# Reshaping a minibinder for maltose O-acetyltransferase

Target, maltose O-acetyltransferase from Bacteroidales: MNETKKDIIKMMRNGEPVSMADPDYATAAAVIAETWKKCEEINCVPNSFAELHDVIVEKLGIALPKSSNIVQPFHIDMASGLEIGENVFINYNCSMMSCGGIIIEDNVQIGPNVMLVTTNHDFTKREWVLHKPITIKKGAWIGGRSLILPGVTIGKNAVVAGGAVVTKDVEPNTIVGGNPAKVIKRL

Starting minibinder, 67 residues: SGMSEEERDEEAMQYLEQIQQAIDDEDFDRAFELMNEFMDKGFNNVELLFQASELREEFMARMIAAS

Here is the predicted structure of the unmutated complex.
């Protein structure tokens, strides 16, 4: 078994429904809890900008390119679900619920207080969770205090204005804003 | 690179000044262009990257207010 033990983390990444009541869920829950603990350990110490990159890589094991930065404080629920490209800047107070997979491509800029959410609950059976990945394509800007919902792709060079709630894919080279986010301008 | 860290930081600061001026002038197309050039240069001074992030937030707020 356990020749039938489920790989919960792989199921999350593949978008397969997962029950938190499943005994096998404990493996994912443990990873999430450990990741949160590591984030708190980083956040409770005033790291200099020069130190922060290496502290993140050492404690969380995220393959963060040297050209990329995440400013503390931050929260990540699963390090293995987060892929970050070159020249990415993620400002402070961001939350990345990454169990469903978050891909952030090169040159992406993310403002403060942004929430990236890949997890949702089944509306009827609340112990069931479904994950959908978020992809933020090359050169996109995500304005501060925006919320990006599960399954959304932000197109190349798109701009999400501050405070937006993005419920659907954003076309490349557009600016969106509002709740729900709508196209404001085409670039 | 052929430039010292100090020279790269000075170039980055010159970009930030020009971006701020473009925002103040409400020349949003130029501000956007300059911000993209800044990113393409690959500057690595985190304090200046943080300042650039603050300017991007100001840009977005000013652009929306003017629209």
């Amino acid at each position: 078994m356990n020749e039938t033990k489920k790989d919960i983390i792989k199921m999350m990444r593949n978008g397969e429904p997962v029950s938190m009541a499943d005994p096998d869920y404990a493996t994912a829950a443990a990873v999430i809890a450990e990741t949160w603990k590591k984030c708190e350990e980083i956040n409770c110490v005033p790291n200099s900008f020069a130190e922060l990159h290496d502290v993140i890589v050492e404690k969380l094991g995220i393959a963060l390119p040297k050209s990329s930065n995440i400013v503390q404080p931050f929260h990540i629920d699963m390090a293995s679900g987060l892929e970050i490209g070159e020249n990415v800047f993620i400002n402070y107070n961001c939350s990345m619920m990454s169990c469903g997979g978050i891909i952030i491509e090169d040159n992406v800029q993310i403002g403060p207080n942004v929430m990236l959410v890949t997890t949702n609950h089944d509306f009827t059976k609340r112990e069931w969770v479904l994950h959908k990945p978020i992809t933020i394509k090359k050169g996109a800007w995500i304005g501060g205090r925006s919320l990006i919902l599960p399954g959304v792709t932000i197109g190349k060079n798109a701009v999400v204005a501050g405070g937006a709630v993005v419920t659907k894919d954003v076309e490349p080279n557009t600016i969106v804003g509002g709740n729900p986010a709508k196209v404001i301008k085409r670039l | 690179s052929g430039m010292s860290e100090e020279e790269r930081d000075e170039e980055a600061m010159q970009y930030l000044e020009q971006i701020q001026q473009a925002i103040d002038d409400e020349d949003f197309d130029r501000a956007f262009e300059l911000m993209n050039e800044f990113m393409d240069k690959g500057f690595n001074n985190v304090e200046l990257l943080f300042q650039a992030s603050e300017l991007r937030e100001e840009f977005m707020a000013r652009m929306i207010a003017a629209s």

The binder's second and third helices lay across target strands and loops. At one end, the target offered an aromatic patch of Phe49, Phe89 and Tyr92, alongside polar Asn69 and Asn91. Beyond Gln109, its Trp141, Val159, Ala161, Ile175 and Leu187 formed another largely nonpolar surface. All structures and outcomes here came from computation rather than experiment.

## Mutant 1

Aspartate 29 went to leucine, methionine 39 to serine, leucine 49 to isoleucine and arginine 56 to phenylalanine. The first three had touched target Lys185, Gln109 and Phe89 respectively, and the arginine both Gln109 and Trp141. The modelled interface deteriorated. No reliable pose emerged, though losing the salt bridge to Lys185 may have contributed.

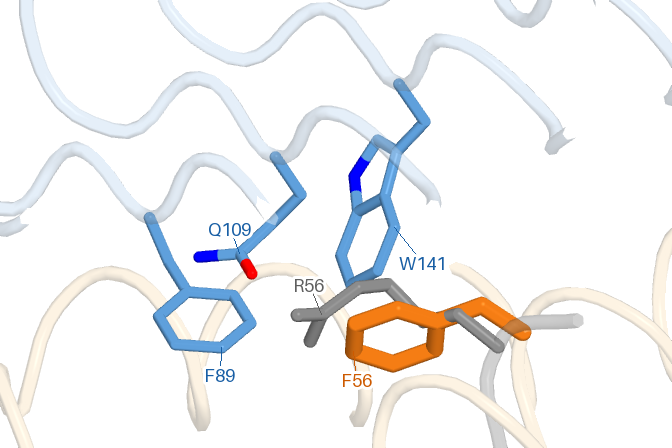
Arginine 56 to phenylalanine near target Phe89, Gln109 and Trp141, with the old side chain gray, the new orange and the target blue. The close-ups each come from a single predicted structure, whose polar contacts are dashed; only those that persist from model to model count as bonds in the text.

## Mutant 2

In helix 3, glutamate 47 and phenylalanine 59, which rested on target Phe49 and Trp141 respectively, both changed to tyrosine. The modelled interface worsened, and the binder's placement was too uncertain to show why.

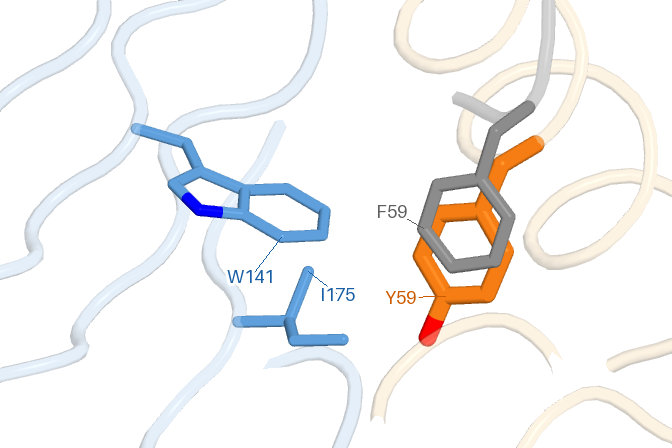
Phenylalanine 59 to tyrosine, near target Trp141 and Ile175.

## Mutant 3

This mutant changed methionine 35 to tryptophan, valine 46 to glutamate, serine 53 to glutamine and glutamate 57 to serine. Their target partners had included Trp141, Phe49, Asn91 and Gly144 respectively. The modelled interface deteriorated. With no dependable pose, disrupted hydrogen bonds to the last two remained only a possible cause.

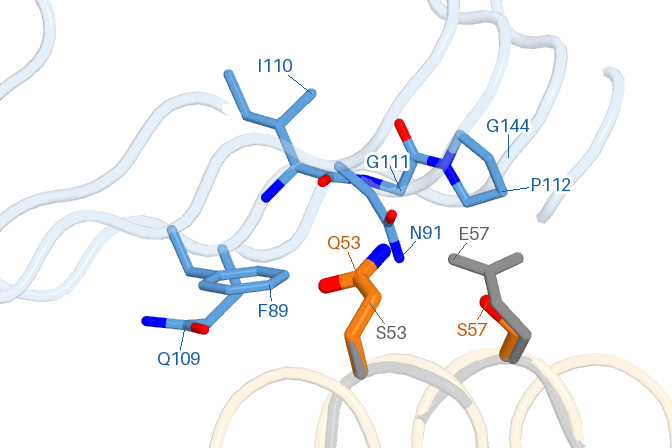
Serine 53 to glutamine and glutamate 57 to serine, overlaid on the earlier pose near target Asn91 and Gly144.

## Mutant 4

Helix 3 had leucine 49 changed to lysine, arginine 56 to methionine and methionine 63 to tryptophan. The leucine had touched target Phe89, the arginine Gln109 and Trp141, and the methionine Ile175. The modelled interface improved greatly, making this the current lead.

Binder Lys49 kept target Phe89 and hydrogen-bonded to Asn69 and the Ser67 backbone, as suits a hydrocarbon chain ending in an amine. Binder Met56 preserved the arginine's packing without its hydrogen bond, while Trp63 spread over target Ile175, Lys185 and Leu187. Hydrogen bonds also appeared to target Asn87 and Asn91. Polar anchoring and broader packing may both have helped.

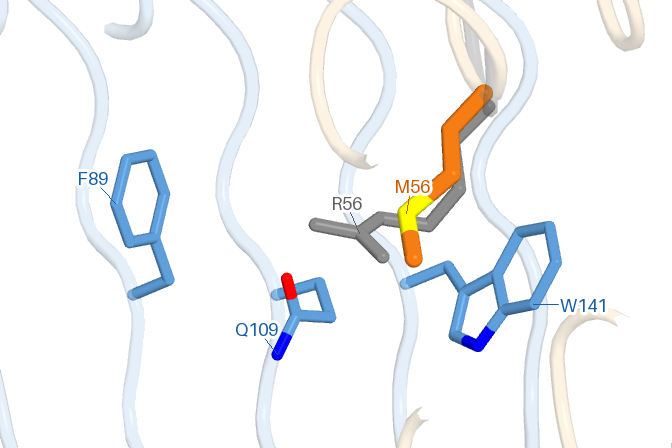
Arginine 56 to methionine, near target Phe89, Gln109 and Trp141.

## Mutant 5

Glutamate 47, against target Phe49, and lysine 49, bonded to target Ser67 and Asn69, both changed to tyrosine. The modelled interface deteriorated sharply. The binder could not be placed reliably, perhaps because a rigid ring could not reproduce lysine's bonds.

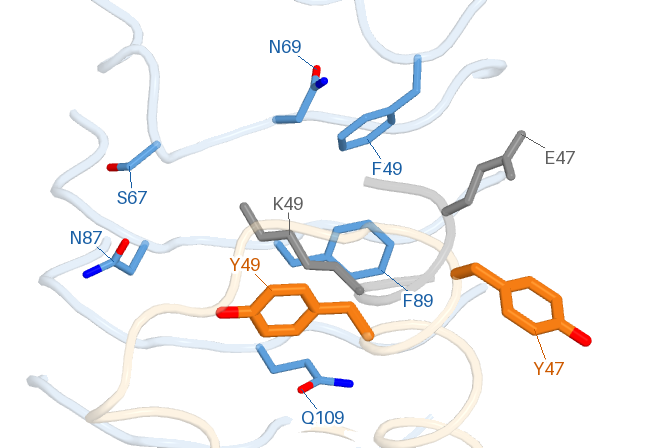
Glutamate 47 and lysine 49 to tyrosine, near target Phe49, Ser67 and Asn69.

## Mutant 6

Phenylalanine 50, seated in the target's aromatic patch, changed to asparagine, and glutamate 54, bonded to target Asn91, to histidine. The result was a poorer modelled interface. The asparagine bonded to target Asn91 but lost Tyr92, and the histidine only grazed both, suggesting inadequate compensation for the lost ring.

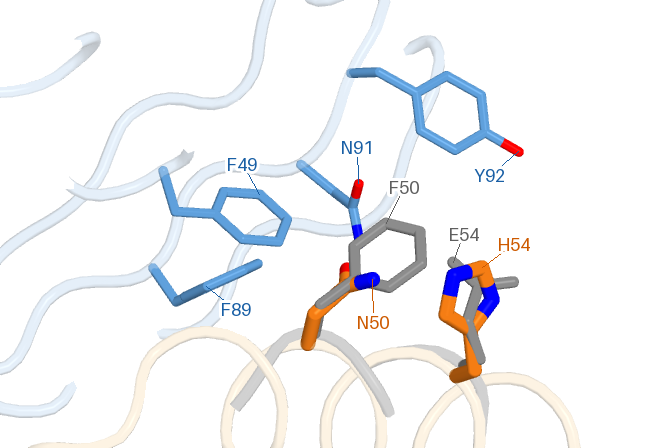
Phenylalanine 50 to asparagine and glutamate 54 to histidine, near target Phe89, Asn91 and Tyr92.

## Mutant 7

Alanine 52, without a steady contact, changed to histidine, and glutamate 54, bonded to target Asn91, to methionine. The modelled interface improved, and both changes joined the current lead. The histidine only brushed target Gln109, and the methionine Asn91 and Tyr92, while binder Met60 shifted from target Gly143 to Ala161. These light contacts did not clearly explain the gain.

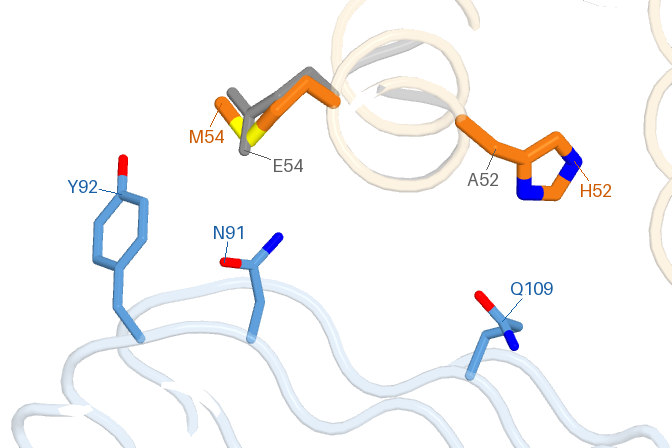
Alanine 52 to histidine and glutamate 54 to methionine, near target Asn91, Tyr92 and Gln109.

## Mutant 8

Lysine 49 went to serine and glutamate 57 to leucine. Both had hydrogen-bonded to the target backbone, at Ser67 and Gly144 respectively. The modelled interface deteriorated badly, leaving no trustworthy pose. Serine probably lacked the reach, and leucine's side chain cannot hydrogen-bond.

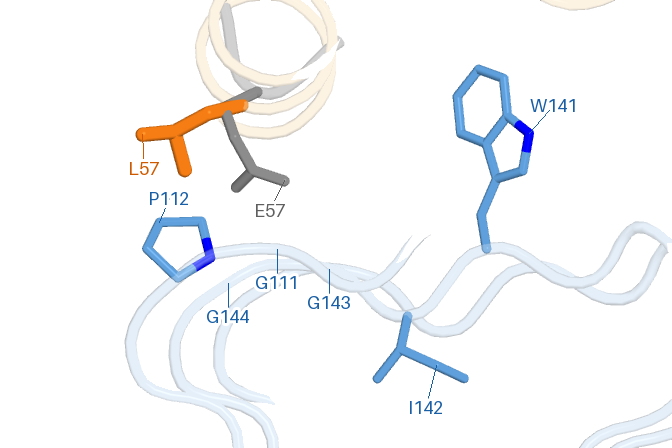
Glutamate 57 to leucine, near target Pro112 and Gly144.

## Mutant 9

Valine 46 and glutamate 47, both touching target Phe49, each changed to tyrosine. The modelled interface worsened. Yet both rings kept that contact, and binder Tyr46 added target Leu52, Val71 and a hydrogen bond to the Ile70 backbone. The richer contacts left the decline unexplained.

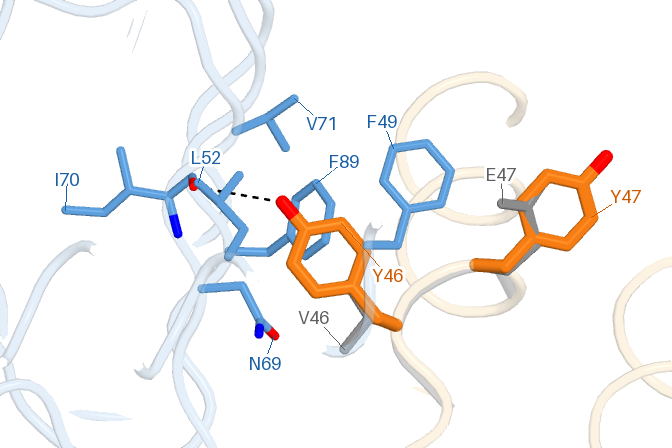
Valine 46 and glutamate 47 to tyrosine, near target Phe49, Leu52 and Ile70.

## Mutant 10

Glycine 42, a loop residue skimming target Asn87, and lysine 49, bonded to target Ser67 and Asn69, both changed to asparagine. A large deterioration of the modelled interface followed. Binder Asn42 bonded to target Asn87, but binder Asn49 retained only target Phe89, pointing to lysine's lost bonds as a likely cost.

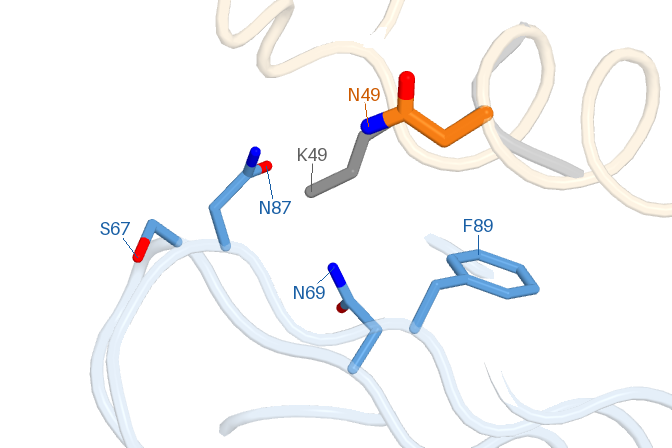
Lysine 49 to asparagine, near target Ser67, Asn69 and Phe89.

## Mutant 11

Serine 4 went to threonine, aspartate 25 to alanine, methionine 35 to alanine and isoleucine 64 to leucine. The first two had no steady contacts, the methionine lay on target Trp141, and the isoleucine grazed Ala161. The modelled interface improved, and all four entered the current lead.

Binder Leu64 settled against target Ala161. Target Trp141 lost binder residue 35 but gained Trp63. This repacking may have helped, though no single change could be credited.

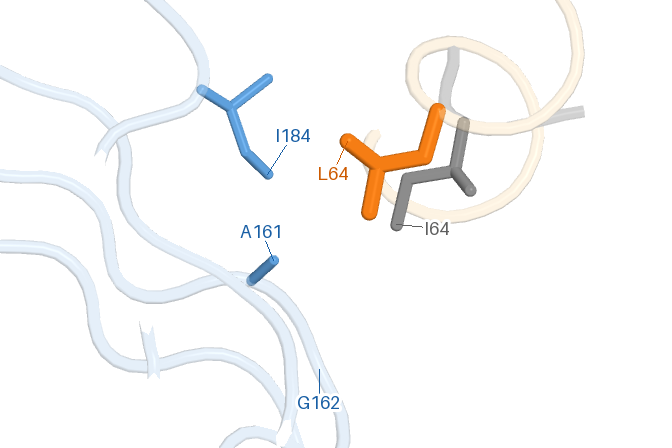
Isoleucine 64 to leucine, near target Ala161, Gly162 and Ile184.

## Mutant 12

Phenylalanine 50, in the aromatic patch, changed to aspartate, and leucine 64, on target Ala161, back to isoleucine. The modelled interface deteriorated. Isoleucine kept its partner, while aspartate bonded to target Asn91 and lost Tyr92. A carboxylate probably suited these aromatic surroundings poorly.

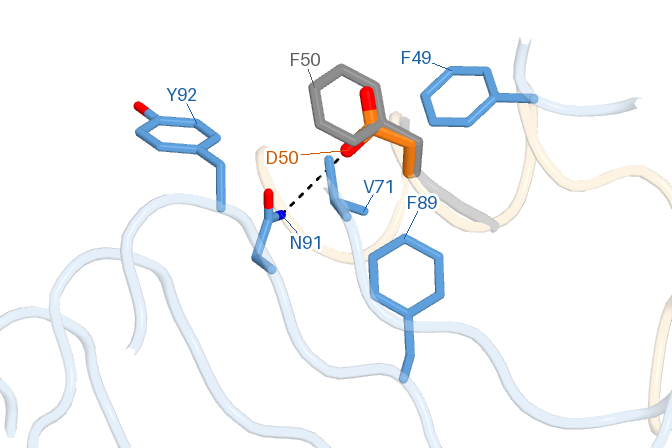
Phenylalanine 50 to aspartate, near target Phe49, Phe89 and Asn91.

## Mutant 13

The changes were glutamate 47 to aspartate, methionine 56 to isoleucine, glutamate 57 to lysine and phenylalanine 59 to tyrosine. The first had touched target Phe49, the third Pro112 and Gly144, and the others Trp141. The modelled interface became far worse, with no dependable pose. Charge reversal at binder position 57 was one plausible cause.

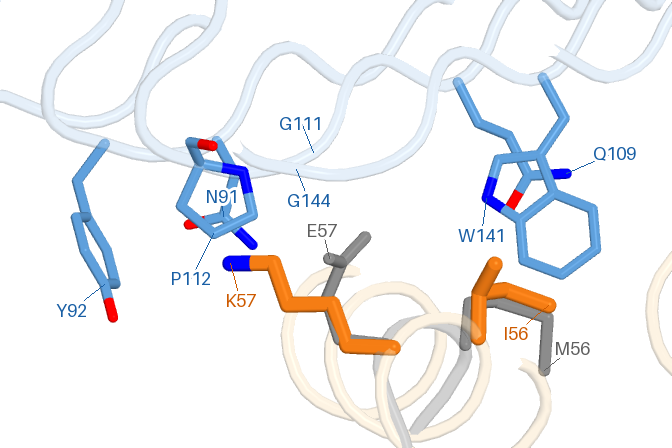
Methionine 56 to isoleucine and glutamate 57 to lysine, overlaid on the earlier pose near target Trp141 and Gly144.

## Mutant 14

Phenylalanine 50, in the aromatic patch, went to serine, and methionine 56, on target Trp141, to leucine. The modelled interface lost ground. Leucine kept target Trp141 and added Gln109, but serine missed Asn91 and Tyr92, probably leaving the patch underfilled.

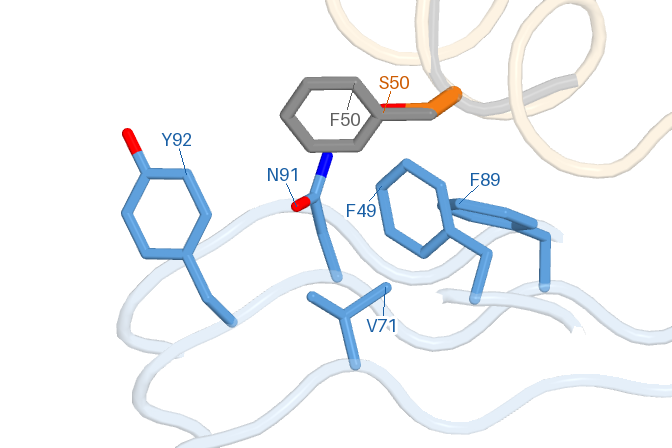
Phenylalanine 50 to serine, near target Phe89, Asn91 and Tyr92.

## Mutant 15

Histidine 52 changed to arginine, serine 53 to asparagine and glutamate 57 to arginine. The histidine had brushed target Gln109, while the others bonded to Asn91 and Gly144 respectively. The modelled interface deteriorated steeply. New hydrogen bonds reached target Gln109 and Ile110, but binder Arg57 lost target Pro112 and Gly144, which may have outweighed them.

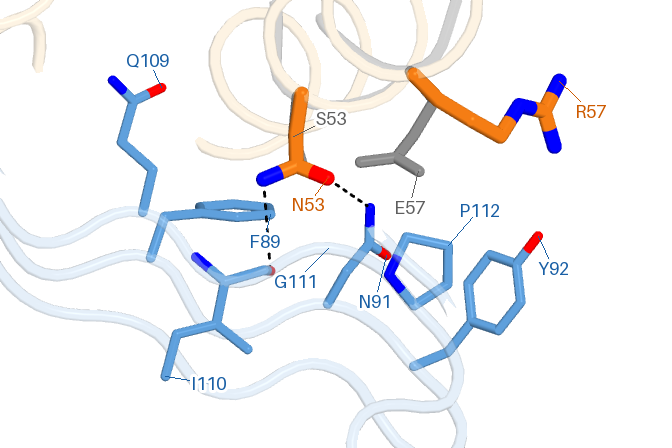
Serine 53 to asparagine and glutamate 57 to arginine, near target Asn91, Ile110 and Pro112.

## Mutant 16

Phenylalanine 50, among the target's aromatic rings, changed to glutamine, and leucine 64, on target Ala161, to alanine. The modelled interface worsened. Glutamine bonded to target Asn91 but missed Tyr92, and alanine made no lasting contact, so reduced packing at either position could have been responsible.

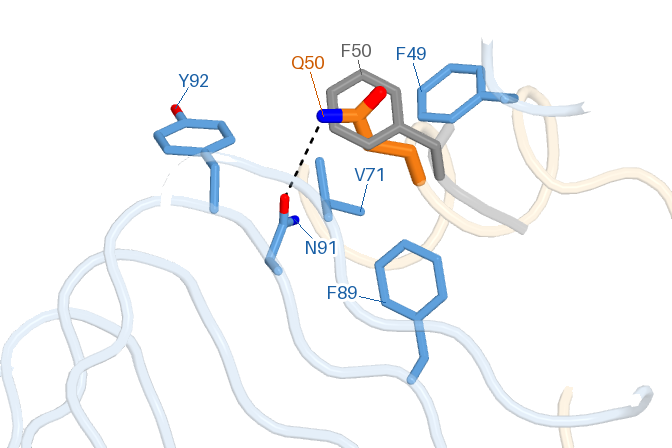
Phenylalanine 50 to glutamine, near target Phe89, Asn91 and Tyr92.

## Mutant 17

At the aromatic patch, valine 46 went to glutamine and phenylalanine 50 to asparagine. Against target Trp141, phenylalanine 59 went to valine and methionine 60 to phenylalanine. The modelled interface deteriorated greatly. Binder Phe60 reached target Val159, but binder Val59 had no steady contact, and Gln46 and Lys49 both lost target Asn69. The fit probably suffered at both ends.

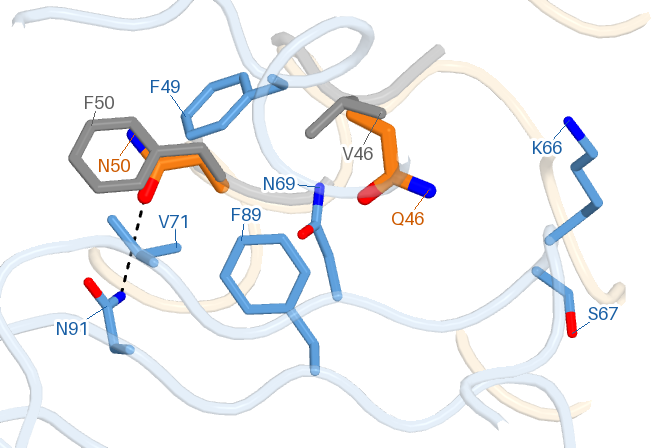
Valine 46 to glutamine and phenylalanine 50 to asparagine, near target Phe49, Asn69 and Asn91.

## Mutant 18

Lysine 49 changed to isoleucine, methionine 56 to threonine and glutamate 57 to tyrosine. Their target partners had included Asn69, Trp141 and Gly144 respectively. The modelled interface fared far worse. No reliable placement emerged, plausibly because two polar anchors disappeared together.

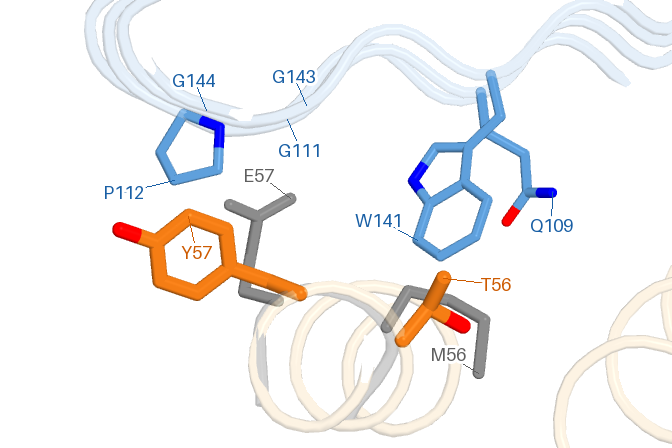
Methionine 56 to threonine and glutamate 57 to tyrosine, overlaid on the earlier pose near target Trp141 and Gly144.

## What this target wants

Mutant 11 was best overall, combining its changes with those of mutants 4 and 7. Its interface was confidently predicted and far better than the starting one.

Final sequence: SGMTEEERDEEAMQYLEQIQQAIDAEDFDRAFELANEFMDKGFNNVELKFQHSMLMEEFMARWLAAS

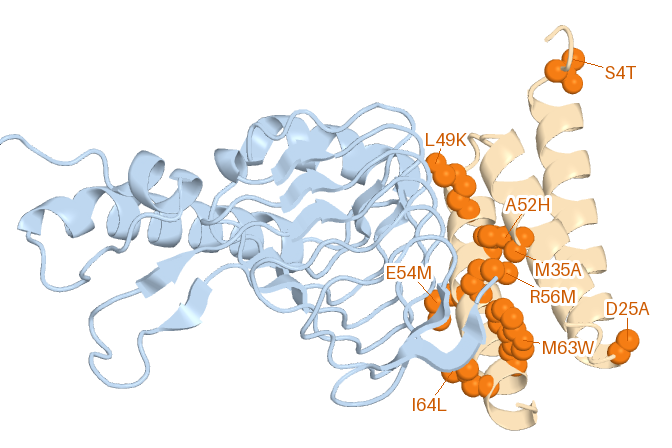
The final complex, with the target pale blue, the binder pale orange and side chains differing from the start as orange spheres.

The predictions favored a third helix with two polar anchors: binder Lys49 reaching target Ser67 and Asn69, and binder Glu57 reaching the target's Gly144 backbone. Between them, binder Phe50 filled the aromatic patch and small Ser53 bonded to target Asn91. They also favored nonpolar cover for target Trp141, supplied by binder Phe32, Met56, Phe59, Met60 and Trp63, with Leu64 on target Ala161.

Because changes always came in groups, these individual preferences remained inferences. Still, every mutant replacing Lys49, Phe50 or Glu57 fared worse. The predictions argued against short or ring-bearing substitutes for the lysine, polar substitutes for the phenylalanine, and neutral or positive substitutes for the glutamate, even when new hydrogen bonds formed elsewhere.